# Nanobody design against a bacterial DUF1844 domain-containing protein

Target, a bacterial DUF1844 domain-containing protein: MEENLFIFVVSFFTEWGWQVLGKVPNPLTGKTEKNLVLARRVIDILGMLQQKTQNNLTKDEERVISAAIAELQLNYVDEAKKERISKEGGISDNEQKESSEKTE

Starting nanobody, numbered sequentially along the chain: EVQLVESGGGVVQPGGSLRLSCAASGFTFSYFSMYWYRQAAGIERELIASILPFGITGYVDSVKGRFTISRDNSENTMYLQMNSLRAEDTGLYYCARLTSYGRSSSSDNIDDYYYWGQGTLVTVSS

Predicted structure:
């Protein structure tokens, strides 16, 4: 049954988020590319959806969108830090990542 | 539980054709993009084709014009029609779906972002 369009929309934007964060390939080209401007926008869209649906979601729906936003945001901050360091230092690899990664 | 089961692999001569199937269960199939990956011996899995919920398809250059991805939402099944097969197409073919959200791992391993099938072997040899 196709009754949960909210989960569909969250999944669609989350997939796009992973693509523009460089974590999975672009499905149209097969190439992995980062676009942090678009990543920020994807996260903002999900945040807007969360806000506009406040008090109108099931517990499972709320968990799904909250987890998606948190995970994308964590990875966005990490990727933005890598890009800033790369621009400042000319370091080609992210040899100086220290702090934004979670431990297991 | 998300399950993906590939079938249709086999041995075929260069220039031949095969049709792969991926039977999906445990989720609302029509809501998700579906992907075919392949893995040759000693190489990482590579994306070869994708089909989005709205029917938009994508292909990597090495398979464009030879492979066609399709889906039948009423049967919860994705297909890959492979024509004009070449020796370099030999490998394990995996059906995949992105997780809607993952465990918070901040991973660089592509395997952590998908649910995977067990794979079906395609061998192209003369």
């Amino acid at each position: 049954m196709e009754e949960n369009l909210f989960i569909f929309v969250v999944s669609f934007f989350t997939e796009w988020g992973w693509q523009v964060l460089g974590k999975v390939p672009n499905p149209l080209t097969g190439k992995t590319e980062k676009n942090l401007v678009l990543a920020r926008r994807v996260i903002d869209i999900l945040g807007m959806l969360q806000q506009k649906t406040q008090n109108n979601l099931t517990k499972d729906e709320e968990r799904v969108i909250s987890a998606a936003i948190a995970e994308l945001q964590l990875n966005y901050v990490d990727e933005a830090k890598k890009e800033r360091i790369s621009k400042e230092g000319g370091i080609s690899d992210n040899e100086q990542k220290e702090s934004s990664e979670k431990t297991e | 539980e998300v399950q993906l089961v590939e079938s249709g692999g086999g041995v075929v001569q260069p220039g031949g054709s095969l049709r792969l199937s991926c039977a999906a269960s445990g989720f609302t199939f029509s809501y998700f993009s579906m992907y075919w990956y392949r893995q040759a011996a000693g190489i990482e899995r590579e994306l070869i084709a994708s089909i989005l919920p709205f029917g938009i398809t994508g292909y990597v250059d090495s398979v464009k014009g030879r492979f066609t991805i399709s889906r039948d939402n009423s049967e919860n099944t994705m297909y890959l029609q492979m024509n004009s097969l070449r020796a370099e197409d030999t490998g394990l073919y995996y059906c995949a779906r992105l997780t809607s959200y993952g465990r918070s791992s901040s991973s660089d391993n592509i395997d952590d972002y998908y649910y995977w099938g067990q794979g079906t072997l395609v061998t192209v040899s003369s």

All structures and effects on binding were computed, so they are plausible estimates rather than measurements.

Design 1. Ser50→Tyr was applied to the starting nanobody, the first template, whose CDR2 serine lay against target Pro27 and hydrogen-bonded to its backbone. The change was predicted to make a far looser binder. The complex could not be modelled reliably, suggesting too little room for a ring this large. The template was retained.

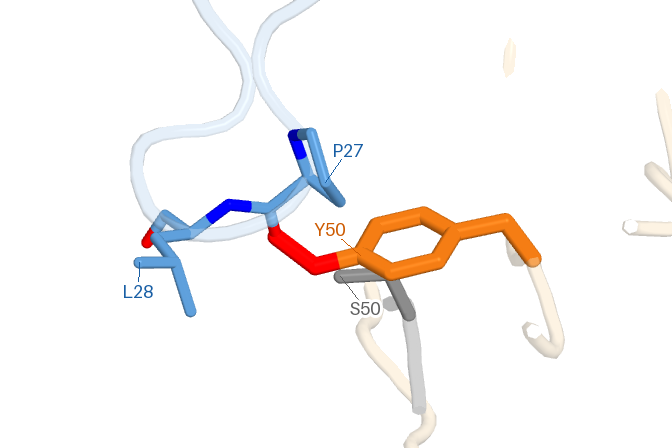
Ser50→Tyr beside target Pro27 and Leu28, with the old side chain gray, the new one orange and target residues blue. Each close-up shows one of several predicted models, with close polar atoms joined by dashes; only those that persist from model to model count as bonds in the text.

Design 2. Pro53→Gln replaced a CDR2 proline that rested on target Phe8. When it was introduced, predicted binding improved, and this design became the template. Gln53 contacted target Phe8 and Phe12 and hydrogen-bonded to the Phe8 backbone, while binder Ser106 gained a bond to target Asn75. The amide probably helped by supplying a hydrogen-bond donor, which proline lacks.

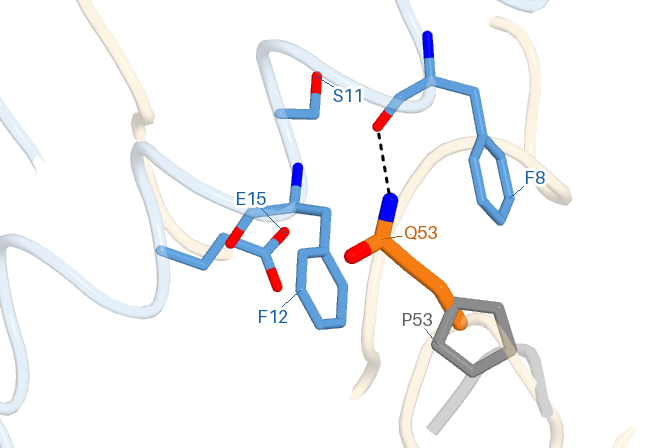
Pro53→Gln with target Phe8, Ser11, Phe12 and Glu15.

Design 3. Ser30→Glu + Gln53→Ile + Leu98→Ile + Ile110→Ala spanned all three CDRs. On the target, Ser30 had grazed Glu3 and Phe8, Gln53 had engaged Phe8 and Phe12, Leu98 had touched Glu15 and Val24, and Ile110 had met Pro25. With these changes, the target was expected to be held more weakly, and they were dropped. Glu30 stayed marginal and Ile98 added target Trp18, but Ile53 kept only Phe12 and Ala110 merely brushed Lys23. The lost contacts may explain the decline, although no change was isolated.

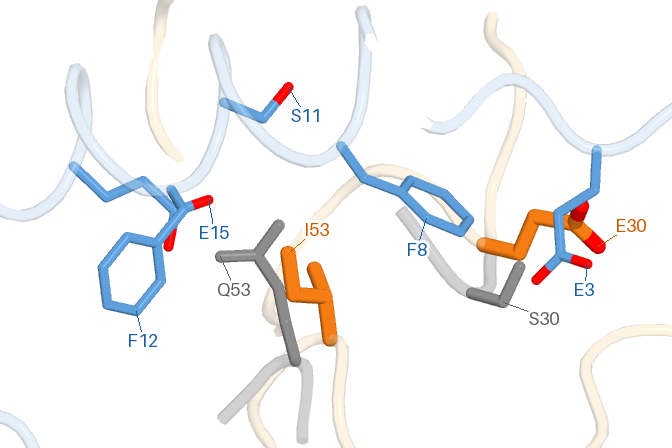
Gln53→Ile and Ser30→Glu with target Glu3, Phe8 and Phe12.

Design 4. Ser33→Arg altered a CDR1 serine that hydrogen-bonded to target Glu15 through backbone and side chain. Under this change, the modelled interface became neither stronger nor weaker, and the template stood. Arg33 kept the backbone bond and bonded to target Gln19, while binder Gln53 switched its bond from target Phe8 to Glu15. These exchanges apparently cancelled out.

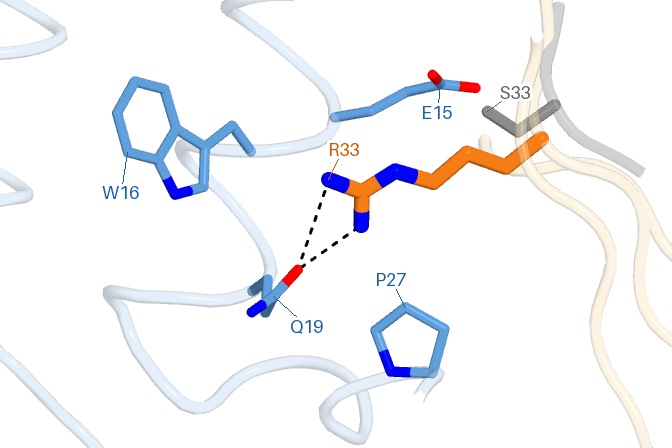
Ser33→Arg with target Glu15, Trp16, Gln19 and Pro27.

Design 5. Gln53→Leu removed the amide bonded to the backbone of target Phe8. This made a looser predicted binder than the template, so glutamine stayed. Leu53 lay against target Phe8, Ser11 and Phe12 without hydrogen bonding. Binder Tyr31 gained a backbone bond to target Ser11, but binder Phe32 lost contact there and Ser106 lost a bond to target Asp78. Nonpolar contact alone seemed a poor substitute for the amide.

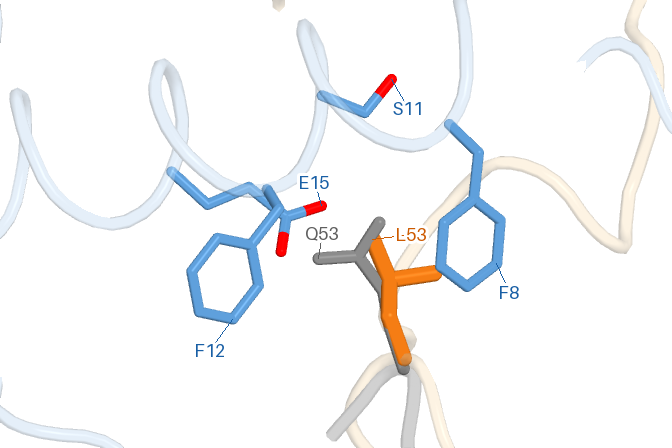
Gln53→Leu with target Phe8, Ser11 and Phe12.

Design 6. Gly102→His added a side chain where the CDR3 backbone hydrogen-bonded to target Glu71. Its introduction left computed binding essentially unchanged, and it was not kept. His102 only skimmed Glu71, so the lost bond may have contributed little.

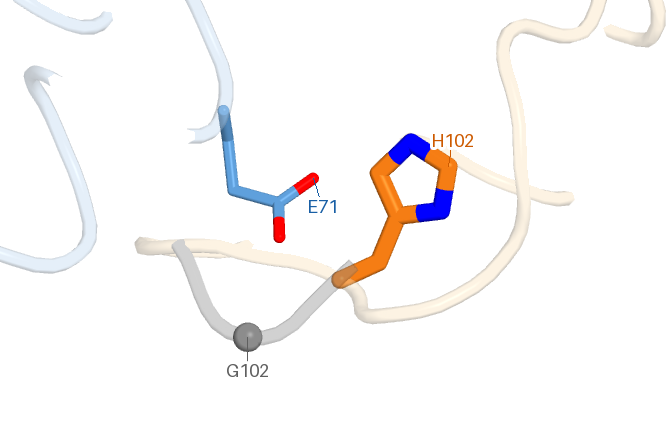
Gly102→His with target Glu71.

Design 7. Gln53→Asn shortened the CDR2 side chain that engaged target Phe8 and Phe12. The target was predicted to be held about equally tightly, and glutamine remained. Asn53 gave up Phe12 but still touched Phe8 and bonded to its backbone. Taken with the leucine result, this suggested that hydrogen bonding mattered more here than reach.

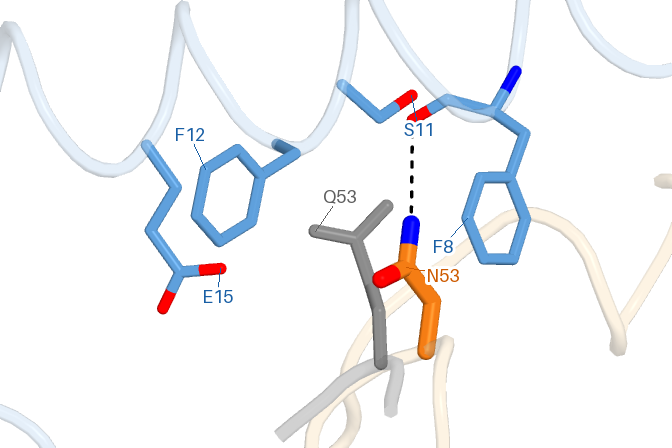
Gln53→Asn with target Phe8, Ser11 and Phe12.

Design 8. Tyr31→Leu replaced a CDR1 tyrosine that touched target Glu3, Asn4 and Ile7 and bonded to the Asn4 backbone. The modelled interface became stronger, making this the new template. Leu31 lost the hydrogen bond and settled against Asn4, Ile7 and Phe8. A smaller aliphatic side chain plausibly fitted this largely nonpolar start of the helix better.

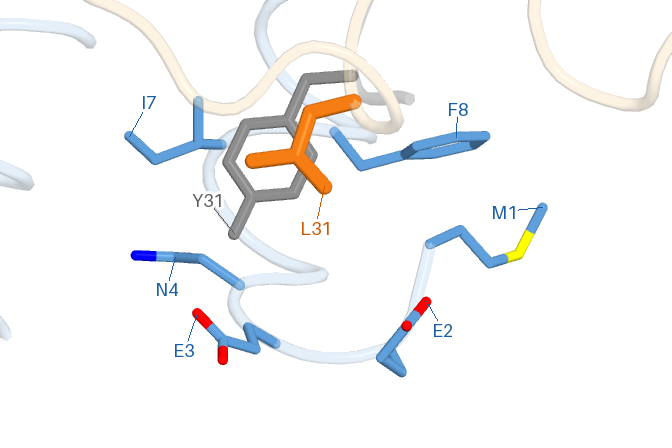
Tyr31→Leu with target Glu3, Asn4, Ile7 and Phe8.

Design 9. Ser50→Pro + Thr99→Ile + Tyr101→Ser + Ile110→Ser altered CDR2 and CDR3. On the target, Ser50 had bonded to Pro27 and Tyr101 had covered Ala67 and Glu71, whereas Thr99 had only grazed Trp18, and Ile110 Lys23 and Pro25. The combination made a tighter predicted binder and became the template. Pro50 stayed on Pro27 and Ser101 on Ala67. Ile99 lay against Trp18 and bonded to it through its own backbone, and Ser110 bonded to the Lys23 backbone. Binder Tyr35, Gln53 and Phe54 also gained contacts with target Pro27, Ser11 and Phe12, respectively. The added packing and bonds probably helped, but no single change could be credited.

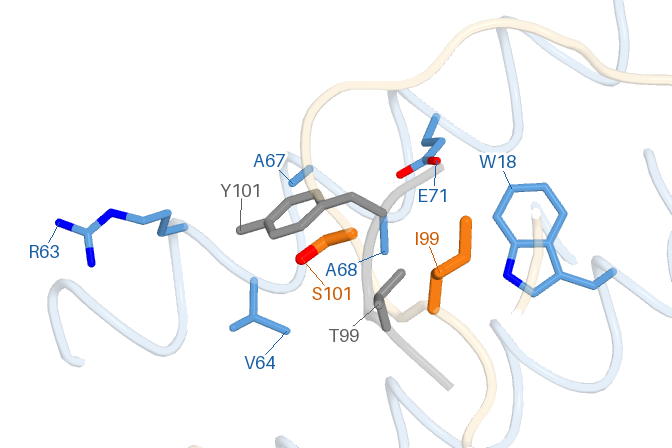
Tyr101→Ser and Thr99→Ile with target Trp18, Ala67 and Glu71.

Design 10. Leu31→His + Leu52→Asp + Gln53→Phe + Ser100→Arg involved every CDR. On the target, Leu31 had touched Asn4, Ile7 and Phe8; Leu52, Pro27 and Leu28; and Gln53, Phe8, Ser11 and Phe12. Ser100 had brushed target Thr14 and Ala68. When these changes were introduced, predicted binding weakened greatly, and they were discarded. His31 kept only Ile7, Asp52 made no lasting contact, Phe53 met Glu3 and Phe8 without hydrogen bonds, and Arg100 reached Val64. Losing the amide and placing a charge beside nonpolar loop residues were both plausible causes.

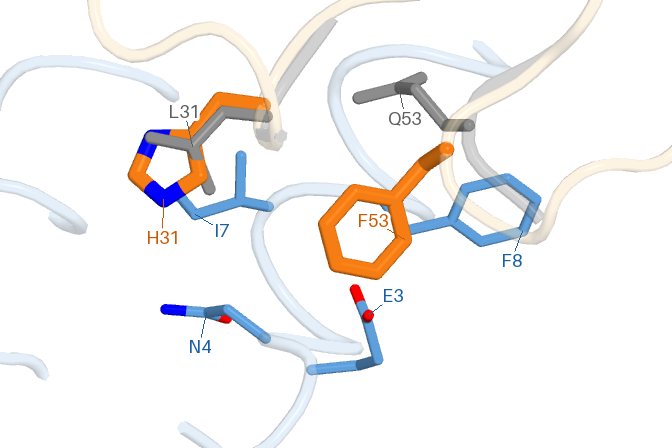
Leu31→His and Gln53→Phe with target Glu3, Asn4, Ile7 and Phe8, the old binder superimposed on the new pose.

Design 11. Ser110→Tyr enlarged the CDR3 residue bonded to the backbone of target Lys23. With tyrosine, the target was expected to be held more weakly, so serine stayed. Tyr110 made only glancing contact with Lys23, presumably because its hydroxyl sat too far out to preserve the bond.

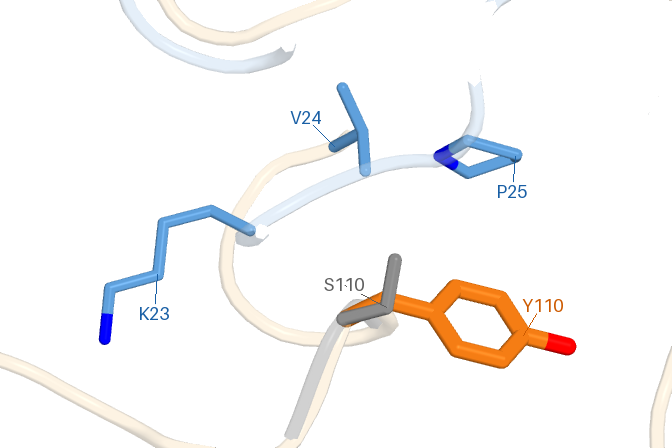
Ser110→Tyr with target Lys23, Val24 and Pro25.

Design 12. Ser104→Arg changed a CDR3 residue that lightly touched target Glu71 and Leu74. The computed interface became neither stronger nor weaker, and the template was kept. Arg104 only brushed Leu74 and formed no salt bridge, consistent with a peripheral position.

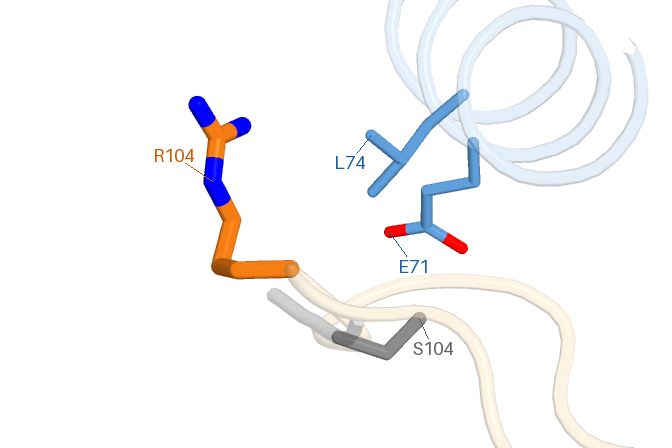
Ser104→Arg with target Glu71 and Leu74.

Design 13. Ser106→Asp replaced a CDR3 serine that hydrogen-bonded to target Lys23, Asn75 and Asp78. It was predicted to make a looser binder and was set aside. Asp106 lost those bonds and sat against Asp78, where the negative charges probably repelled each other.

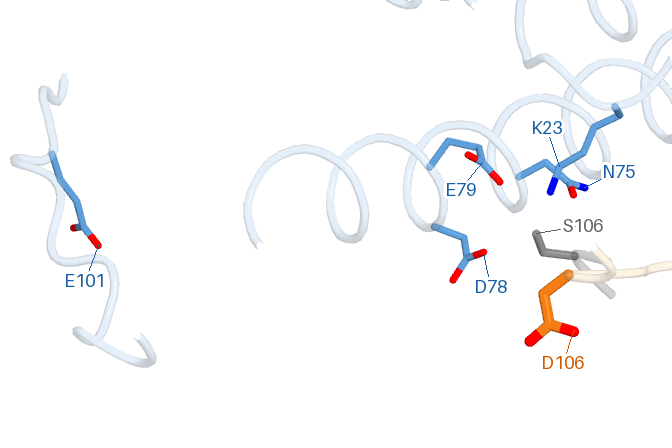
Ser106→Asp with target Lys23, Asn75, Asp78 and Glu79.

Design 14. Leu31→Phe + Leu98→Ile + Ser110→Ile + Tyr114→Arg altered CDR1 and CDR3. On the target, Leu31 had contacted Asn4, Ile7 and Phe8; Leu98, Glu15 and Val24; Ser110, the Lys23 backbone; and Tyr114, Val24. Their introduction sharply weakened modelled binding, and the template stood. The new residues kept those neighbours and Ile98 added Trp18, but Ile110 lacked the hydrogen bond. The binder also shifted, gaining bonds to target Asn75 and Glu79 while losing contacts at Ser11 and Pro27. That shift may have been costly, though the contacts did not reveal its cause.

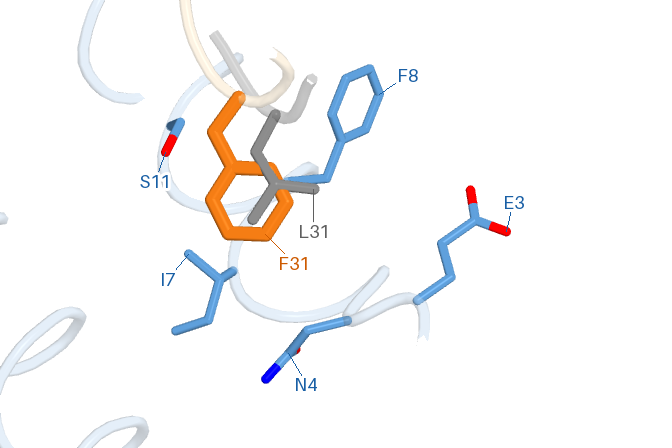
Leu31→Phe with target Asn4, Ile7, Phe8 and Ser11.

Design 15. Gly102→His + Ser107→Arg + Asp108→Tyr + Ser110→Asp lay within CDR3. Gly102 had bonded to target Glu71, and Ser107 and Ser110 to target Lys23. Asp108 had formed salt bridges with target Lys23 and Lys82, despite nearby Glu79. The target was predicted to be held far more weakly, and the changes were rejected. His102 touched Glu71, Arg107 and Tyr108 found no stable partner, and Asp110 only grazed Lys23. Because Gly102→His alone had been neutral in an earlier template, disruption of the polar network around Lys23 was the likelier cause.

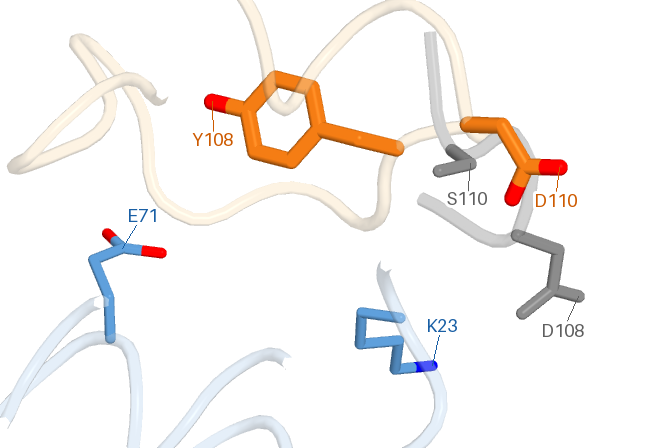
Asp108→Tyr and Ser110→Asp with target Lys23 and Glu71, the old binder superimposed on the new pose.

Design 16. Pro50→Leu replaced the CDR2 proline resting on target Pro27. Under this change, the predicted interface became much weaker, and proline stayed. As with tyrosine, no dependable binding arrangement emerged, suggesting that only compact residues such as serine or proline fitted here.

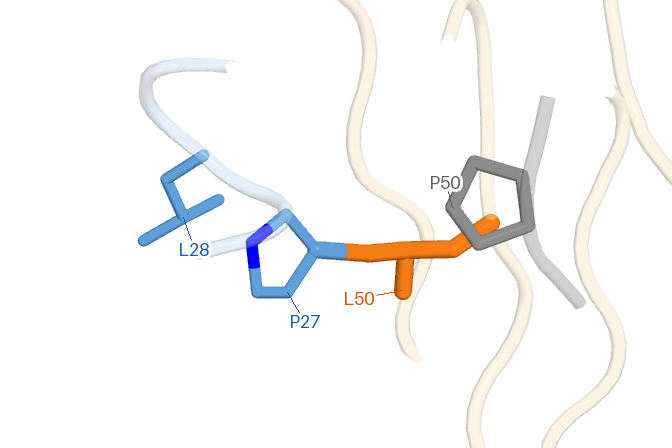
Pro50→Leu with target Pro27 and Leu28.

Design 9 was the best overall and was predicted to bind far better than the starting nanobody, with a confidently modelled interface. It carried Tyr31→Leu + Ser50→Pro + Pro53→Gln + Thr99→Ile + Tyr101→Ser + Ile110→Ser.

Final sequence: EVQLVESGGGVVQPGGSLRLSCAASGFTFSLFSMYWYRQAAGIERELIAPILQFGITGYVDSVKGRFTISRDNSENTMYLQMNSLRAEDTGLYYCARLISSGRSSSSDNSDDYYYWGQGTLVTVSS

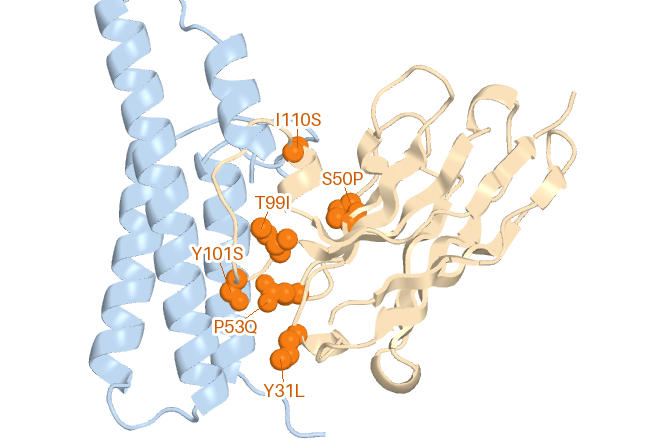
The final complex, with the target pale blue, the binder pale orange and side chains differing from the start as orange spheres.

Along the target's first helix, the predictions favored leucine at binder position 31 against Ile7 and Phe8, and an amide at 53 to bond with the helix backbone. Farther along, binder Ser33 and Tyr35 bonded to target Glu15, and nonpolar Ile99 met target Trp18. The target loop from Val24 to Leu28 was best matched by a compact residue at 50 amid hydrophobic and aromatic binder residues, including Leu52, Leu98 and Tyr113. Around target Lys23, Asn75, Asp78 and Lys82, the favored partners were small and polar: serines at 106, 107 and 110, and aspartate at 108. The predictions argued against larger side chains at 50, purely hydrophobic ones at 53, a negative charge at 106 and a bulky ring at 110.